Interviewer: What is the target?

Designer: An Immunity protein 30 domain-containing protein from Clostridia, possibly just one domain of it. The binder is a 70-residue minibinder. All structures and binding outcomes here are computed, with none measured.

Interviewer: Here are the sequences.

Target: MYKKDWLLNQIDDLVEFLAKVFLNQTTTEYLPENIVNSTSDELYNSLDRLICEKKINEAENLLFDKIEVQNPKHLAIAINFYGKLNKLPDETLEEANYSREEINQGLNDILDKFGIKIDLK

Starting binder: SNEELKYLKEYLESLEERNEAANKELFRLRKNAKTKEDYDRAQIVLKKILFLNTKITETEEQIEEVEAQQ

Co-folded model of the target and the binder:
């Protein structure tokens, strides 16, 4: 089993599970982008811009700096952020001085901040 | 006071135990969820986790405040 493909699939499975669970918290069938735009657009937009600019470490640092654990929409923003990163090719992550292992670690760190411990480690 | 601090720390431990139990249920659902009802249950459990984490954070801040008065 090639390690990188397995890790990509594990991250994708976790993001998909959490997105499905989180979307049931809304009264409508939102895409994750829709749920975040109404309450945290400055953070969401800043992260999206930084990803587009391939400044992934800066984006992750901003996420951890701004996240508020009492705000469930920040959880949605974080899940969306790591989901977007996990869709990037390994080459793109490497060019940004980042890695798929760091996606996994960052997502786990965010979940831990929100008190979610569903055996990622 | 020391008595207040002891009470808060015992309360915190209780919250953490309840959060751990809720996380075990969410983990079980992650491994086994297939139906809409499974995801409805998972959403309830997730809401409980987030509530407990908020109470944990609040209780930790109260402990820091009491300790800072000493």
């Amino acid at each position: 089993m090639y390690k990188k493909d397995w890790l990509l699939n594990q991250i994708d499975d976790l993001v998909e599970f959490l997105a499905k669970v989180f979307l049931n918290q809304t009264t409508t069938e939102y895409l994750p982008e829709n749920i975040v735009n109404s309450t945290s657009d400055e953070l969401y937009n800043s992260l999206d811009r930084l990803i587009c600019e391939k400044k992934i470490n800066e984006a992750e640092n901003l996420l951890f700096d701004k996240i508020e654990v009492q705000n469930p929409k920040h959880l949605a923003i974080a899940i969306n952020f790591y989901g977007k990163l996990n869709k990037l090719p390994d080459e793109t992550l490497e060019e940004a001085n980042y890695s798929r292992e760091e996606i996994n670690q960052g997502l786990n760190d965010i979940l831990d901040k929100f008190g979610i411990k569903i055996d990622l480690k | 006071s020391n008595e207040e601090l002891k009470y808060l720390k015992e309360y915190l431990e209780s919250l953490e135990e309840r959060n751990e139990a809720a996380n075990k249920e969410l983990f079980r659902l992650r491994k086994n969820a297939k139906t809409k009802e499974d995801y409805d249950r998972a959403q309830i459990v997730l809401k409980k986790i987030l509530f407990l984490n908020t109470k944990i954070t609040e209780t930790e801040e109260q402990i820091e405040e009491v300790e800072a008065q000493q």

Where is the site?

Designer: It combines helical residues of the target, including F17, V21, L75 and F114, with a loop running from G115 to L120. Two binder helices lie across it. Each round is compared with the baseline, the best design so far.

Interviewer: The first round makes two replacements in the binder, Y39A and A42K. What happens?

Designer: Predicted affinity is far lower, and no reliable complex emerges. In the baseline, both sit on helix 2: Y39 covers target F17, K20 and V21, while A42 touches V21. Removing the ring or putting a long, charged chain beside the valine could each be responsible.

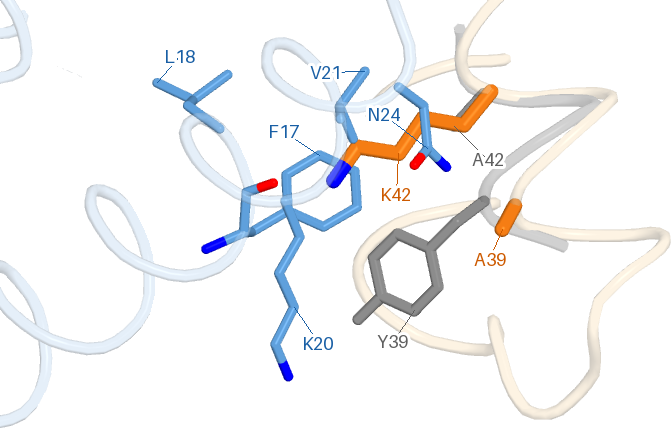
Y39A and A42K overlaid on the earlier pose near target F17, K20 and V21, with old side chains gray, new ones orange and target residues blue. Here and below, any dashes link polar atoms that lie close in one sampled model; a bond that most other predictions lack is treated as absent in the text.

Interviewer: What about D40N, also on helix 2?

Designer: It ranks far worse, leaving the binding pose uncertain. Binder D40 only grazes target N24. The replacement removes a negative charge with little change in shape, and that faint contact doesn't explain so large an effect.

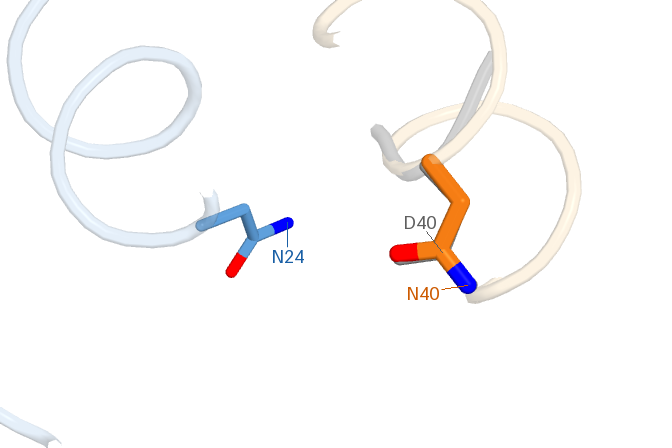
D40N overlaid on the earlier pose, beside target N24.

Interviewer: And Y39K?

Designer: That is predicted to be strongly deleterious, with no dependable placement of the binder. Tyrosine offers a broad surface to target F17, V21 and the hydrocarbon stem of K20. Lysine probably covers this patch poorly, and it brings a positive charge near K20.

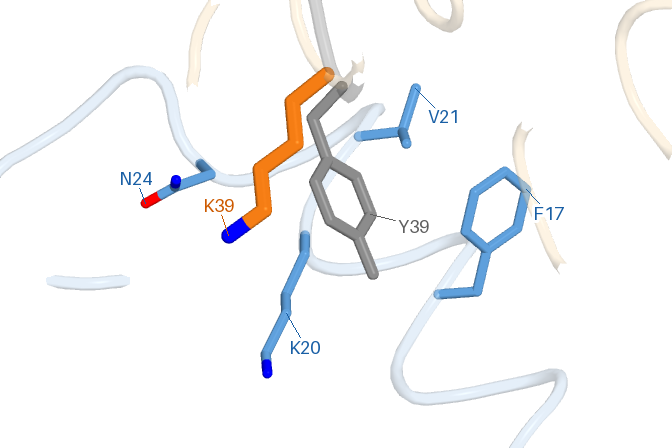
Y39K with target F17, K20, V21 and N24.

Interviewer: On helix 1, how does N23D fare?

Designer: Much lower predicted affinity, and no trustworthy pose. Binder N23 hydrogen-bonds to the backbone of target G115 and K117 and rests against I116 and K117. Its amide can both donate and accept hydrogen bonds. Aspartate normally only accepts, so it likely cannot reproduce that pairing.

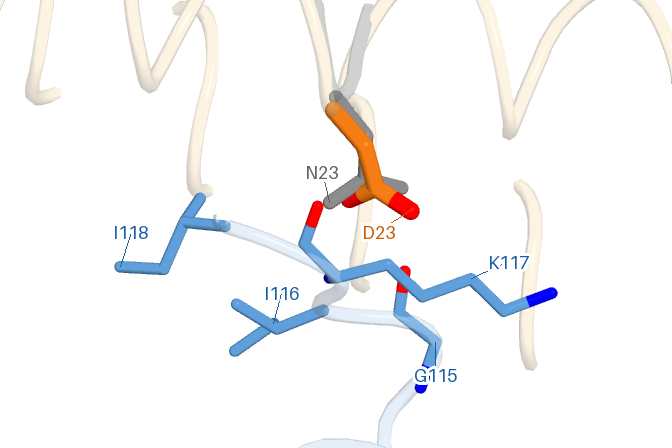
N23D overlaid on the earlier pose, along target G115 to I118.

Interviewer: What does L46F do together with N53A?

Designer: The pair ranks far worse, and the complex becomes uncertain. On helix 2, L46 lies against target V21 and I116, while N53 hydrogen-bonds to the backbone of K113 and contacts F114 and G115. One replacement adds bulk and the other removes an amide, and this round cannot separate their effects.

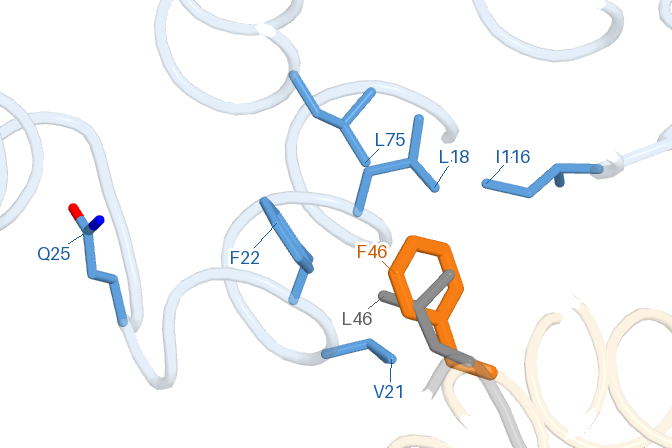
L46F among target V21, F22, L75 and I116.

Interviewer: How about T57V, further along helix 2?

Designer: Predicted affinity is higher, so V57 joins the baseline. Neither threonine nor valine makes a lasting contact with the target, so the interface offers no direct explanation. Exchanging a hydroxyl for a methyl might suit the binder's own packing, but that is conjecture.

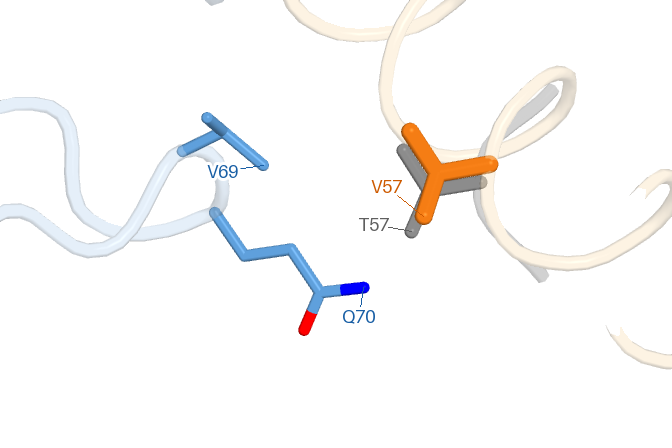
T57V with target V69 and Q70.

Interviewer: With V57 in place, what comes of L50K?

Designer: It is predicted to be highly deleterious, and no convincing complex forms. Binder L50, on helix 2, nestles against target L75 and F114. Those hydrophobic neighbours would give a lysine little compensation for pulling its charge out of water.

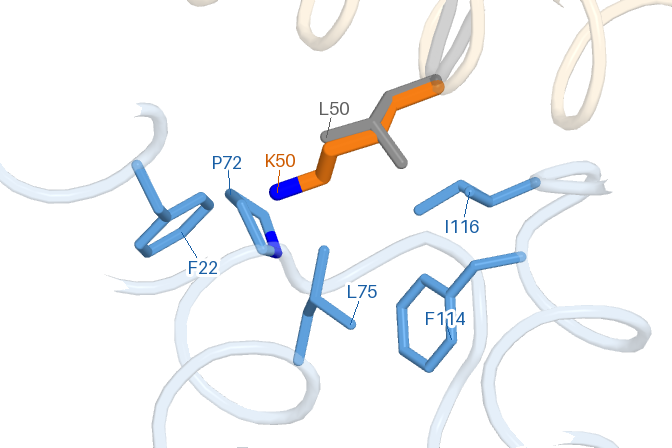
L50K overlaid on the earlier pose, near target F22, L75 and F114.

Interviewer: And N23Y?

Designer: It ranks far below the baseline, without a reliable pose. Tyrosine replaces the compact amide that bonds to target G115 and K117 with a large ring. Its hydroxyl sits much farther out, probably too far to engage the same backbone groups.

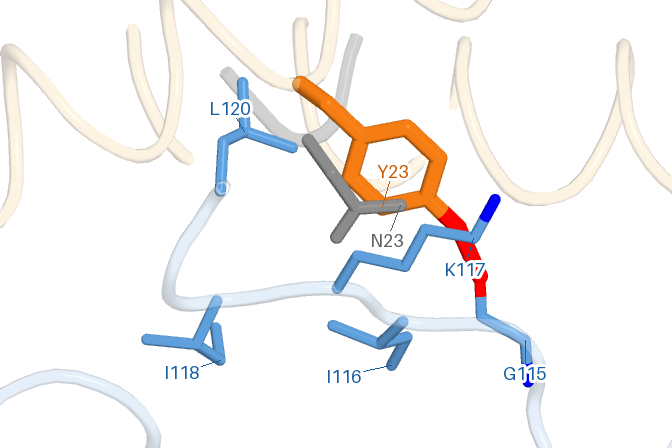
N23Y beside target G115, I116, K117 and I118.

Interviewer: What is the result for Y39L?

Designer: It is predicted to be roughly neutral, so Y39 stays. The contacts do change: leucine meets target Q25 and T26, whereas tyrosine covers F17, K20 and V21. A ring is apparently not essential, and a sizeable uncharged side chain may find alternative packing.

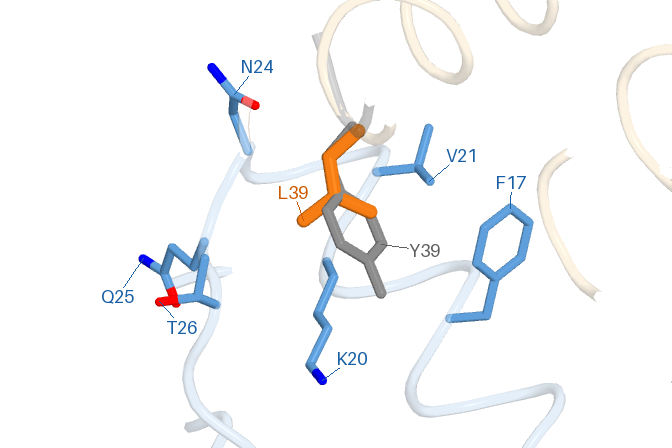
Y39L with target F17, K20, V21, Q25 and T26.

Interviewer: What does L46F do by itself?

Designer: Predicted affinity is lower, and L46 is kept. In this baseline, leucine touches target V21, F22 and I116. Phenylalanine retains these and reaches L18 and L75, while binder L50 picks up I116. More contact need not mean a better fit, and the ring may strain the packing. The drop is milder than with N53A included, hinting that N53 matters, though the baselines differ.

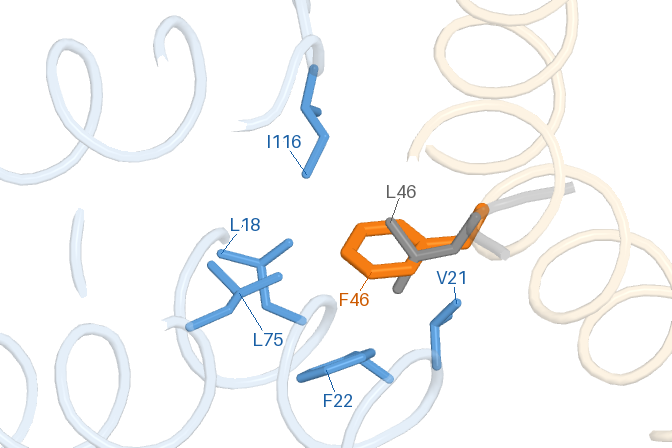
L46F surrounded by target L18, V21, F22, L75 and I116.

Interviewer: How does N23Q compare?

Designer: It ranks worse. Glutamine preserves the hydrogen bonds to target G115 and K117 but loses contact with I116. Elsewhere, binder N19 loses its hydrogen bond to G115, L26 leaves I118, and I49 leaves G115. The extra methylene plausibly pushes the loop away from the binder, so length seems to matter as well as the amide.

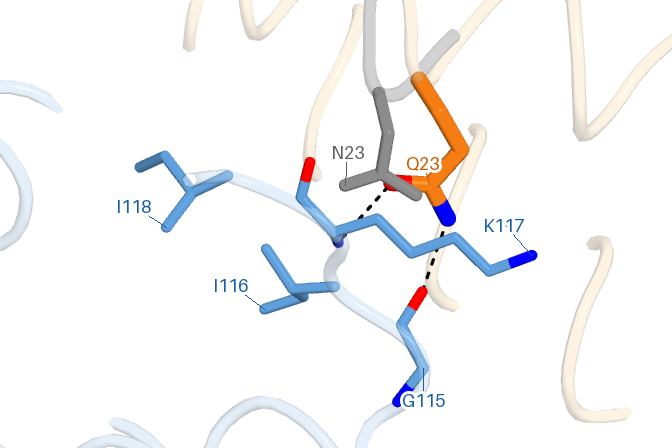
N23Q alongside target G115, I116, K117 and I118.

Interviewer: What about V66A, near the end of helix 2?

Designer: Predicted affinity is essentially unchanged, and the baseline keeps V66. Neither side chain has a persistent target contact. Binder A42 loses its touch on target V21, with no evident cost.

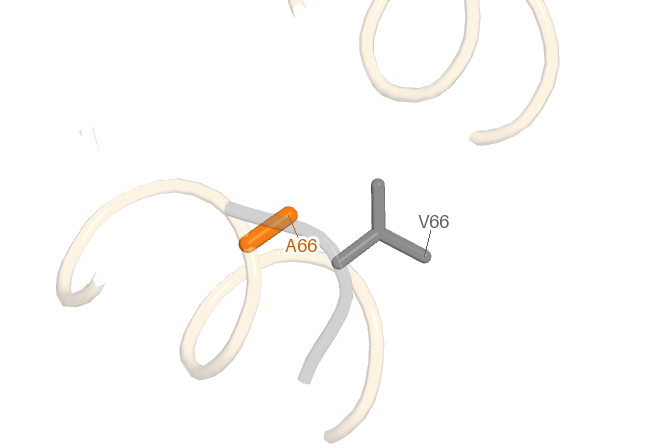
V66A, with no target residue near enough to be drawn.

Interviewer: And Y39E?

Designer: That replacement is predicted to be severely deleterious, leaving the pose unresolved. Glutamate might seem a partner for target K20, but it gives up the ring that also covers F17 and V21. Since lysine fares badly too and leucine is tolerated, hydrophobic surface appears to count for more than either charge.

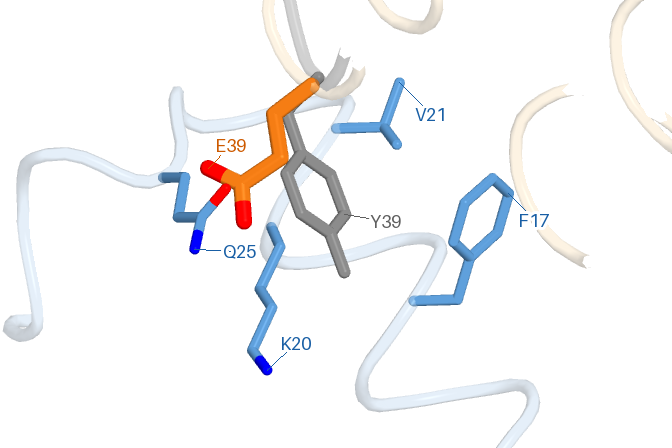
Y39E overlaid on the earlier pose, near target F17, K20 and V21.

Interviewer: Back on helix 1, what happens with F27K?

Designer: It ranks better and is carried forward. In the baseline, F27 only brushes target I118, whereas K27 settles against it. Lysine's flexible stem can supply hydrophobic contact while its charged tip stays in water, which may suit this spot better than a rigid ring.

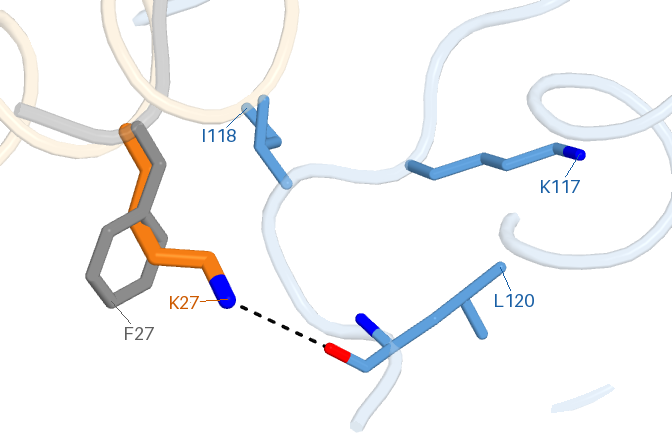
F27K near target K117, I118 and L120.

Interviewer: Next door, what does L26Y do?

Designer: Predicted affinity falls sharply, and the binder has no credible placement. L26 bridges target F17 and I118, linking the helical and loop parts of the site. Tyrosine is probably too large for that space, and its hydroxyl may lack a partner.

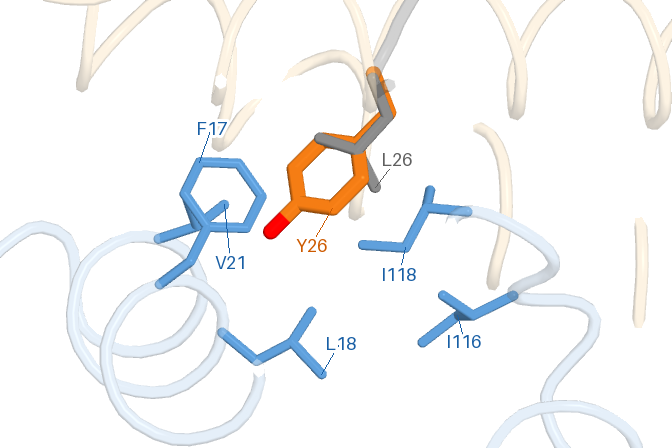
L26Y overlaid on the earlier pose, near target F17, V21 and I118.

Interviewer: How does A42I turn out?

Designer: It ranks far worse, with no dependable complex. Binder A42 touches target V21 using just a methyl group. Isoleucine is hydrophobic too, but its branched bulk likely crowds the valine. Limited room would also fit the earlier round containing A42K.

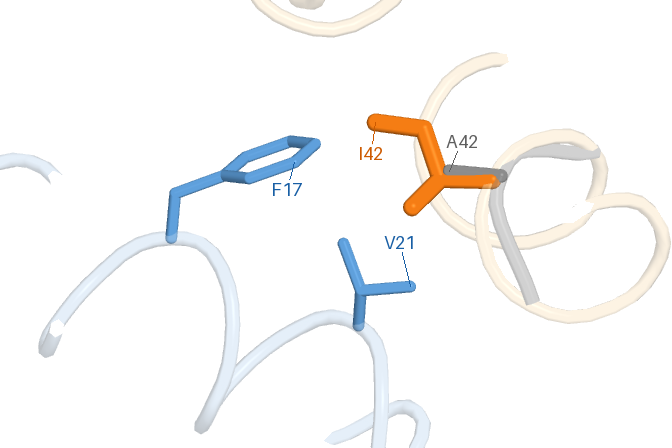
A42I overlaid on the earlier pose, beside target F17 and V21.

Interviewer: What about Y39W combined with K48E?

Designer: The combination is predicted to be beneficial, and both enter the baseline. W39 covers target F17, K20 and V21, as tyrosine does, but with a larger ring system. Position 48, also on helix 2, reverses its charge and has no sustained target contact before or after. Broader packing is a plausible reason, but neither replacement appears alone, so neither can take the credit.

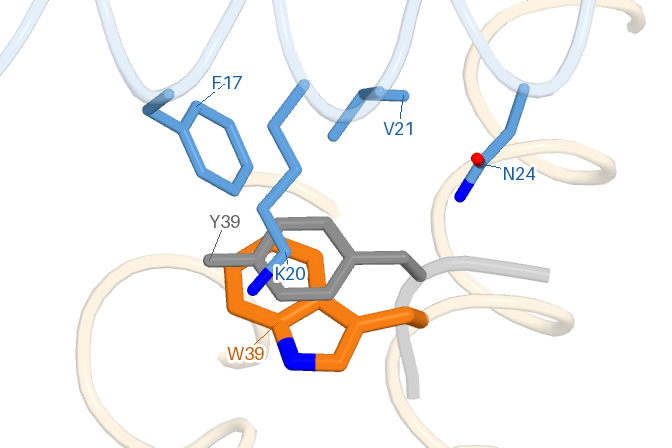
Y39W against target F17, K20 and V21.

Interviewer: And L50Y?

Designer: Predicted affinity is much lower, with no reliable pose, so L50 stays. Leucine's place against target L75 and F114 may be too tight for a ring with a polar tip. Taken with L50K, this suggests a need for a nonpolar side chain of moderate size.

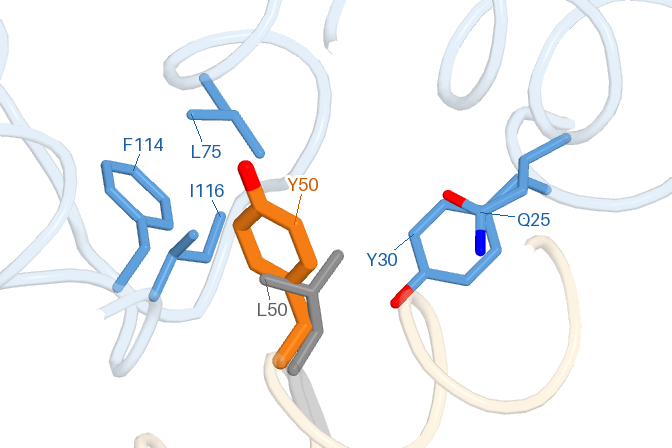
L50Y overlaid on the earlier pose, near target L75, F114 and I116.

Interviewer: Which design is best overall?

Designer: The one carrying F27K, Y39W, K48E and T57V. It ranks far better than the start, and its interface is predicted with confidence.

Final binder: SNEELKYLKEYLESLEERNEAANKELKRLRKNAKTKEDWDRAQIVLKEILFLNTKIVETEEQIEEVEAQQ

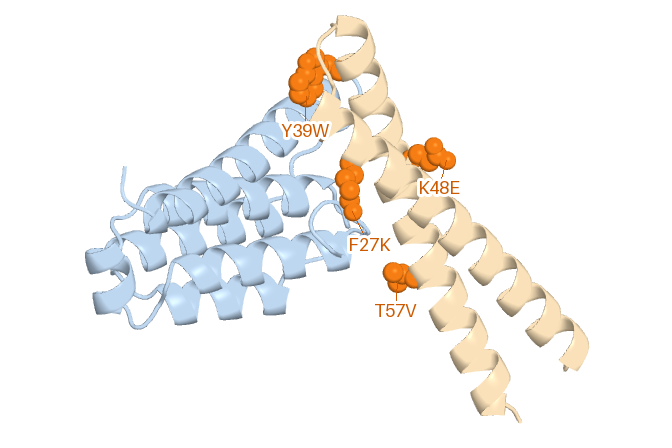
The final complex, with the target pale blue, the binder pale orange and side chains that differ from the start as orange spheres.

Interviewer: So what does this target want from a binder?

Designer: The predictions favor closely fitted hydrophobic packing beside hydrogen bonds to the target's backbone. For those bonds, binder N19 reaches G115, N23 reaches G115 and K117, and N53 reaches K113. At position 23, asparagine is preferred over a longer amide, an acid or a ring.

For packing, they favor leucine at binder position 26 against F17 and I118, at 46 against V21, F22 and I116, and at 50 against L75 and F114. Position 42 appears to need something as small as alanine. Position 39 suits a large, uncharged side chain, with tryptophan over F17, K20 and V21 in the best design.

Along the target loop, lysine is favored at binder position 27, where the final model has it touching I118 and hydrogen-bonding to the backbone of L120. Binder R30 lies against L14 and F17 and forms a salt bridge with D119, though it is never varied. The predictions also favor keeping D40 and V57, for reasons the contacts leave open. They argue against rings at 26, 46 and 50, extra bulk at 42, and charged side chains at 23, 39 and 50.